# Substitutions in a minibinder against a SUKH-4 immunity protein

The starting design is an 87-residue helical minibinder that rests its opening loop and first and third helices against the target, a Pseudonocardiaceae SUKH-4 immunity protein from a toxin-antitoxin system. All structures and binding outcomes here are computed predictions, not measurements.

Target: MTRYTEHQVAVIDNPAARATLTSTGLPDTDAVSFRAAPTITAWDRDPDYAVLGFWNLDEIPVVVHRAEGSVFTAPPWSDEMDPLNASVAAFADSLAAVEGAKPLSKARYGTNANAGDQVHALLRAIDAETLADPYSFWQAVVDDIKSGVYV

Starting design: MSPKSQASSNLGGEMGELIKEILEILYDESDENIEEKKARVRELFDEAVFKYLRKNRREYLEWLRERAKTPEMKAFLDQMIAELDAQ

Predicted starting complex, target first:
Amino acid sequence: MTRYTEHQVAVIDNPAARATLTSTGLPDTDAVSFRAAPTITAWDRDPDYAVLGFWNLDEIPVVVHRAEGSVFTAPPWSDEMDPLNASVAAFADSLAAVEGAKPLSKARYGTNANAGDQVHALLRAIDAETLADPYSFWQAVVDDIKSGVYV
Amino acid sequence: MSPKSQASSNLGGEMGELIKEILEILYDESDENIEEKKARVRELFDEAVFKYLRKNRREYLEWLRERAKTPEMKAFLDQMIAELDAQ
């Protein structure tokens, strides 16, 4: 869990995003390989966004729109950003929901399909729009749970 | 075809593991077992293309090339880019 001071989030204009970062913070999670940035800084590629952290060996930025508070994944090999969550709070809650659903075992859930369905319901309750896209990051996590990748 | 299908960036789960494994190979500063490493890089790239990369395949290879630590692996990735361009 990384909590931020007001100085560390000064680049964020959106009040709800600042409140989330200074009060709740961002979890580091092993389940999806997220690492929170130690300080929130403007993103070099587009300074309307700030870097919250990274997927996968610190290679793939997760960014927030400084004014609007919406969160994106920014694959460095693409000129497009992928919608991730409607808000920083939704992103933090989604990370926590997947971590809290572990272990993704048959002892806990009976089947991989049921484990995926329960995680899907949690994530949809947090941010329904991100789950409406069959190609979103969170839908891919659900699909992988159902297929047994996380077992 | 839907415009959303062109922006595939499934970085969770399996695609994320493919990325981690290929980067670990590329960040190795040794050319020990270089032919095995080349074969594995090609296998991982082909799997990513088949399952996840609808576009930006060349840009992804260029990004990988920049991260390779040895001249031999960079030359191999240049070869892969040339193969892609010839298709």

Each design alters the parent, meaning the best binder so far. Residues belong to the binder unless marked as the target's.

## N to Q at position 10, G to R at 13, L to F at 23, Y to L at 60

Q: N10 lies against target A140, G13's backbone hydrogen-bonds to target Y150, L23 meets target L57 and E59, and Y60 meets target W77. Is this design a weaker or stronger partner?

A: Much weaker, the prediction suggests. It has no reliable placement, and no single substitution can be blamed.

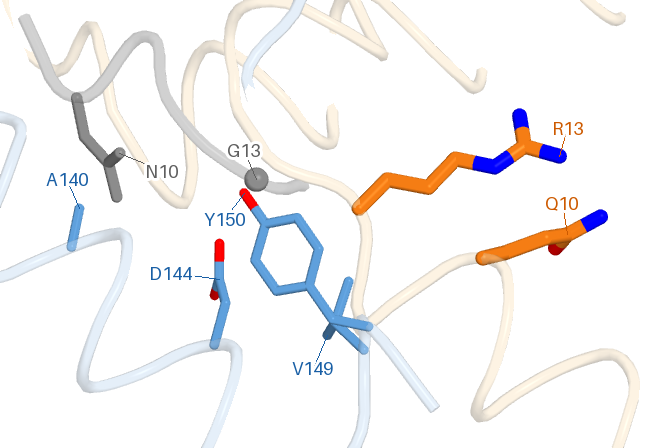
Substitutions at 10 and 13 overlaid on the parent near target A140, D144, V149 and Y150, with old side chains gray, new ones orange and target residues blue. Dashes in these pictures mark polar contacts in a single prediction; the text goes by what most predictions agree on, which may be fewer bonds.

## L to V at position 53

Q: Loop residue L53 grazes target W77. Is valine enhancing, neutral or detrimental for affinity?

A: Detrimental, as modelled, leaving the binder's placement uncertain. Valine branches close to the backbone and may suit this loop poorly.

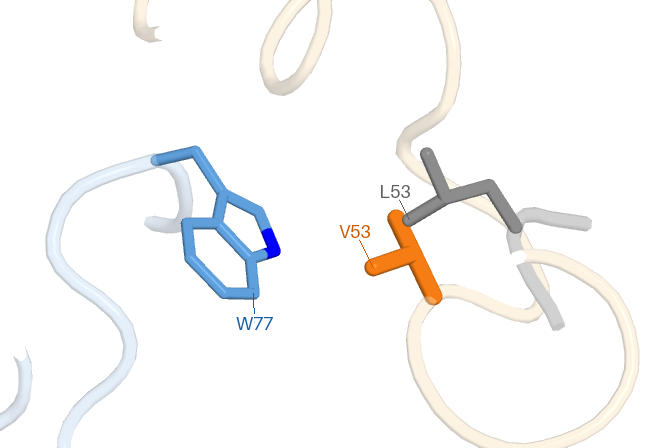
L to V at position 53, with target W77.

## R to P at position 67

Q: R67, in the third helix, lies against target E59 and forms a salt bridge with it. Is proline a downgrade?

A: Yes, a large predicted downgrade, with no dependable docking. Proline removes the positive charge and probably disturbs the helix too.

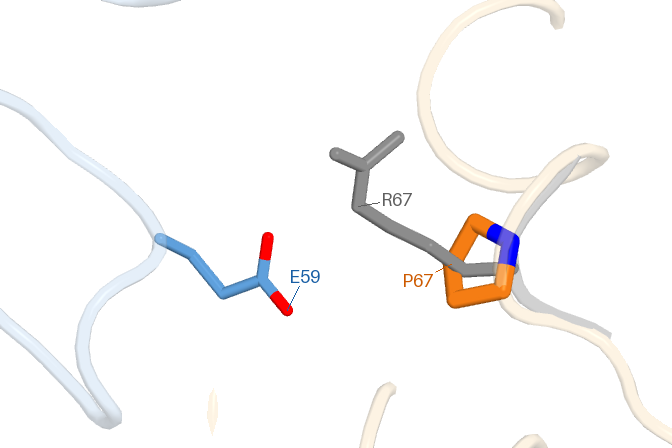
R to P at position 67, overlaid on the parent near target E59.

## N to D at position 10, L to V at 11, Y to F at 27, R to F at 67

Q: N10 touches target A140, and L11 nestles among target I60, T73, P75, W77 and F137. Y27 and R67 both bond to target E59. Would this design bind any differently?

A: Yes, far more weakly by prediction, with no clear placement. Shrinking L11 or removing the polar partners of target E59 could each contribute.

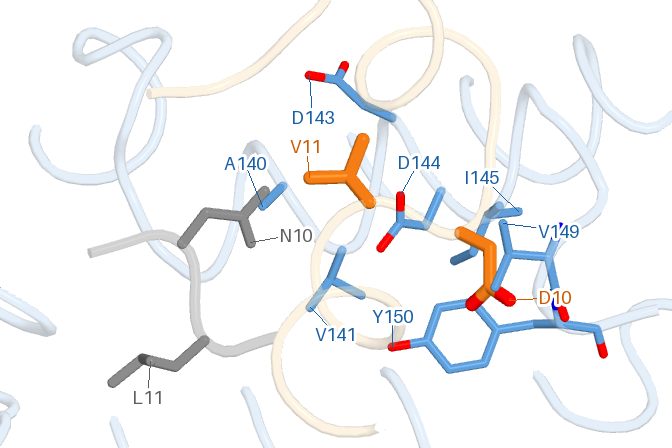
Substitutions at 10 and 11 overlaid on the parent near target A140, V141, D144 and Y150.

## S to L at position 9, G to S at 12, L to P at 53, K to F at 55

Q: S9 hydrogen-bonds to target D82, G12 skims the target helix around V141, L53 grazes target W77, and K55 pairs with target E80. How does recognition respond?

A: Predicted recognition worsens sharply, and no trustworthy arrangement emerges. Lost polar bonds or reduced loop flexibility may be responsible.

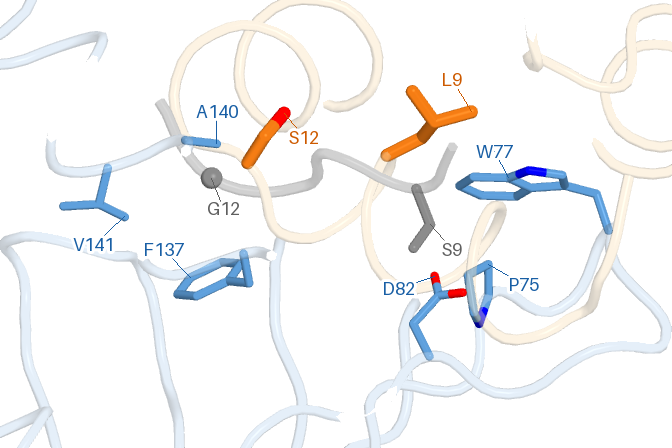
Substitutions at 9 and 12 overlaid on the parent near target W77, D82 and F137.

## S to N at position 8, Y to F at 60

Q: S8 has no stable target contact, while Y60 rests on target W77. Is this partner weaker or stronger?

A: Stronger, the model indicates, and it becomes the parent. N8 makes no lasting contact, and F60 still meets target W77. The hydroxyl seems dispensable, but these contacts do not explain the gain.

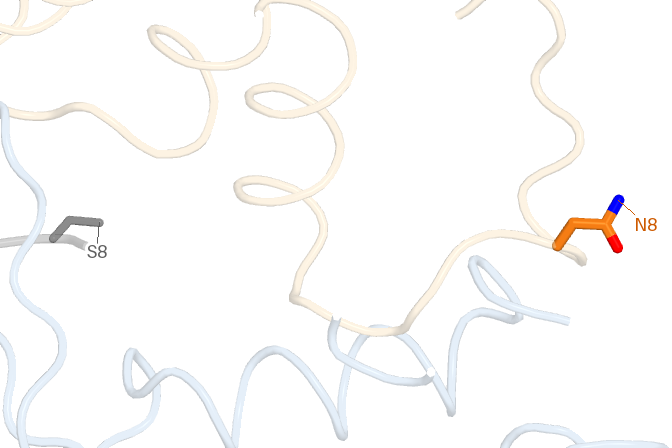
S to N at position 8, with the old binder overlaid and no target residue near enough to draw.

## N to V at position 10, L to F at 53

Q: N10 now lacks a stable target contact, and L53 grazes target W77. Is the effect enhancing, neutral or detrimental?

A: Strongly detrimental to predicted affinity, with docking unresolved. Such sparse contacts offer no explanation, though loop shape may matter.

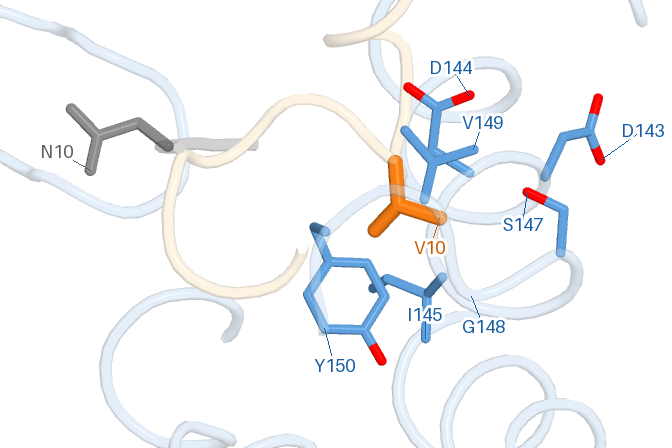
N to V at position 10, overlaid on the parent near target D143, D144 and Y150.

## L to M at position 53

Q: L53 only brushes target W77. Is methionine a downgrade?

A: No, essentially a lateral move in the prediction, so the parent stays. M53 settles against target W77. Flexible methionine may stand in for leucine more readily than valine does.

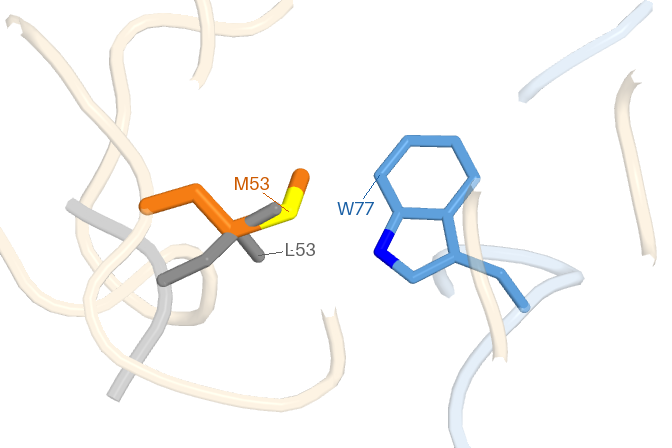
L to M at position 53, with target W77.

## E to R at position 17

Q: E17, in the first helix, lightly touches target S33. Would arginine change binding?

A: Yes, binding is predicted to strengthen, making this the parent. R17 forms a salt bridge with target D144 and lies against target V149. The binder shifts, adding hydrogen bonds from G16's backbone to target N56 and from K20 to target S33, while I19 meets target I60. A long, positive side chain likely suits this acidic spot with its nonpolar neighbour.

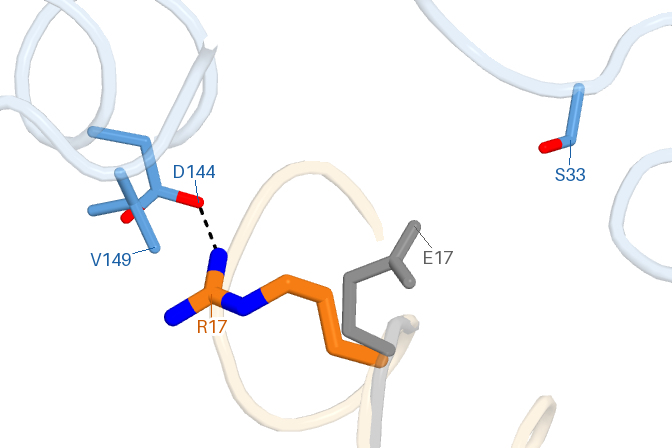
E to R at position 17, with target S33, D144 and V149.

## Q to R at position 6, K to I at 55

Q: Q6 brushes target Y135, and K55 forms a salt bridge with target E80. What happens to recognition?

A: Modelled recognition worsens. I55 holds no target contact, and R6 only skims target D82, P83 and Y135. The binder shifts, gaining contacts at N10 and L11 but losing R17's contacts and G16's hydrogen bond. The missing salt bridges are a plausible cause.

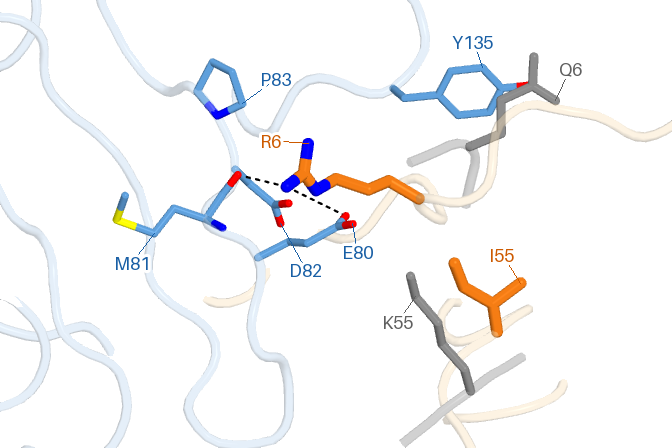
Substitutions at 6 and 55, with target E80, D82, P83 and Y135.

## R to L at position 54

Q: Loop residue R54 has no lasting target contact. Does leucine make a weaker or stronger partner?

A: Weaker, by prediction. L54 grazes target W77 and the binder moves, gaining contacts at N8 and S9 while I19 leaves target I60. The cause is unclear, but arginine may support the loop indirectly.

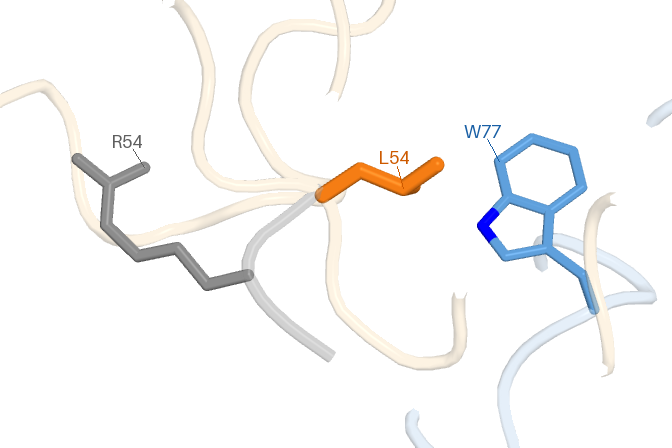
R to L at position 54, with target W77.

## E to L at position 24, P to E at 71

Q: E24 brushes target L57, while P71 makes no stable target contact. Is this pair enhancing, neutral or detrimental?

A: Neutral for computed affinity, and neither substitution is kept. L24 lies against target L57, a natural nonpolar match, and N8 reaches target P75 and D82. E71 stays unengaged. Added contacts need not bring a net gain.

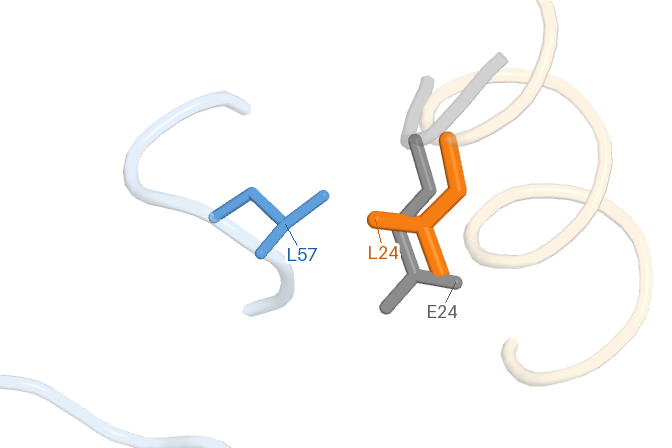
E to L at position 24, with target L57.

## Q to R at position 6, F to E at 50

Q: Q6 grazes target Y135, and F50 has no persistent target contact. Is this design a downgrade?

A: No, it is predicted to be about level, and the parent stays. Neither new residue engages the target, though N8 meets target P75 and D82. Tolerance of R6 here points toward K55's replacement as the earlier problem.

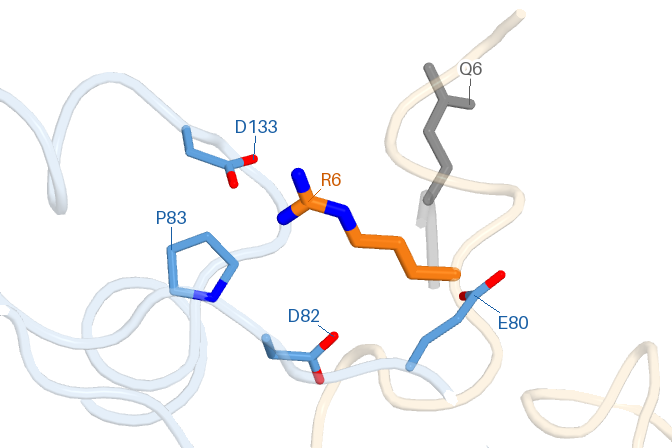
Q to R at position 6, with the old binder overlaid, near target E80, D82, P83 and D133.

## E to N at position 14, L to W at 53

Q: E14 lightly touches target D144, and L53 target W77. Would this design bind differently?

A: Yes, much more weakly, as computed. W53 holds no contact. N14 meets target V149 and makes a backbone hydrogen bond to target D144, but the binder shifts and loses R17's contacts and G16's hydrogen bond. That exchange may be costly, as may tryptophan's bulk.

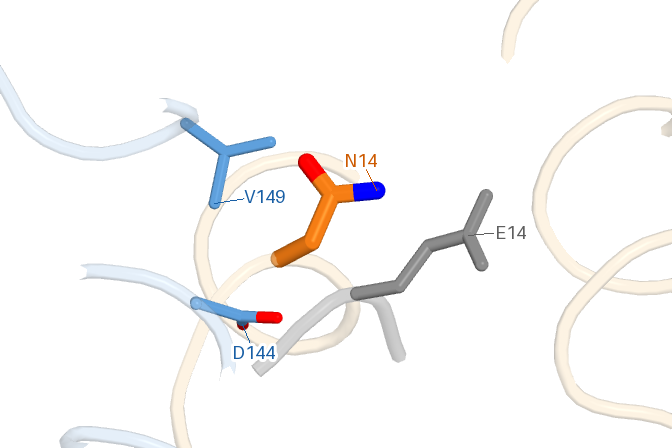
E to N at position 14, with target D144 and V149.

## Q to R at position 6, L to K at 18, E to L at 24, E to A at 32

Q: Q6 brushes target Y135 and E24 brushes target L57, while L18 and E32 lack stable target contacts. How is recognition affected?

A: Predicted recognition improves, and this becomes the parent. R6 and S9 rest on target Y135, L24 on target L57, and N8 on target P75 while hydrogen-bonding to target W77. L11 leaves target P75, and I19 leaves target I60. K18 and A32 stay unengaged. A more positive binder may suit this acidic surface, but no substitution earns sole credit.

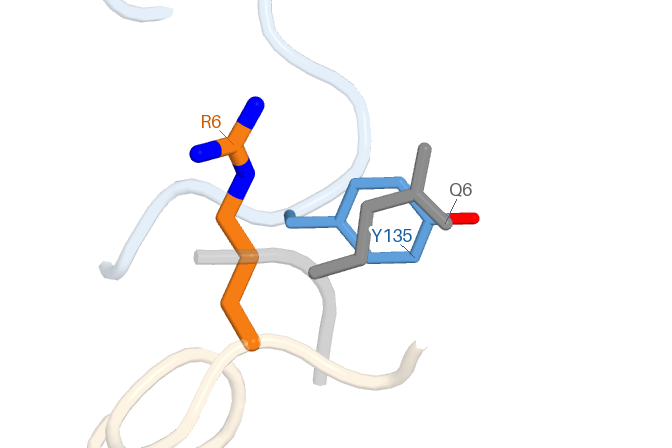
Q to R at position 6, with target Y135.

## G to S at position 12, Y to F at 27, N to Q at 56, F to L at 60

Q: G12 skims the target helix around V141, Y27 hydrogen-bonds to target E59, N56 does so to target S78, and F60 meets target W77. Is this partner weaker or stronger?

A: Far weaker in the model, with no credible placement. Crowding at 12, disrupted hydrogen bonds or the lost ring at 60 could all contribute.

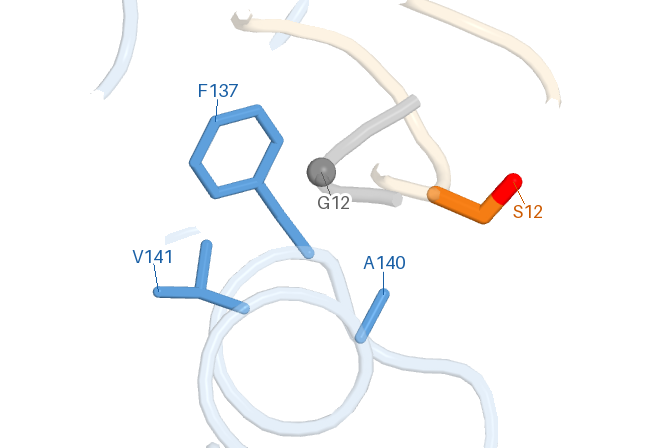
G to S at position 12, overlaid on the parent near target F137, A140 and V141.

## What this target wants from a binder

The best design carries R6, N8, R17, K18, L24, A32 and F60. It is predicted to bind far better than the start, through a confidently modelled interface.

Final design: MSPKSRANSNLGGEMGRKIKEILLILYDESDANIEEKKARVRELFDEAVFKYLRKNRREFLEWLRERAKTPEMKAFLDQMIAELDAQ

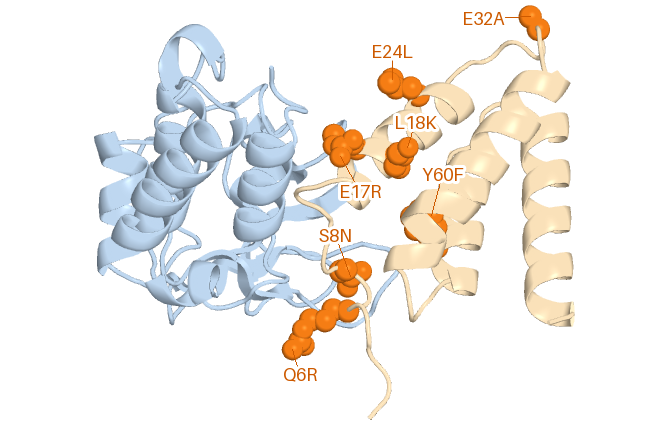
The final complex, with the target pale blue, the binder pale orange and substituted side chains as orange spheres.

The predictions favor nonpolar side chains at 11, 19, 60 and 63 around target W77, with an aromatic ring at 60, and leucines at 23 and 24 beside target E59 and L57. They favor positive residues at 17, 55 and 67, facing target D144, E80 and E59, with R17 the best-isolated gain. Y27 and N56 supply hydrogen bonds to target E59 and S78.

The predictions discourage proline at 67, valine at 53 and leucine at 54. Replacing N10, G12 or Y27, or putting an aromatic residue at 53, also accompanies losses, but only alongside other substitutions, so those warnings are less certain.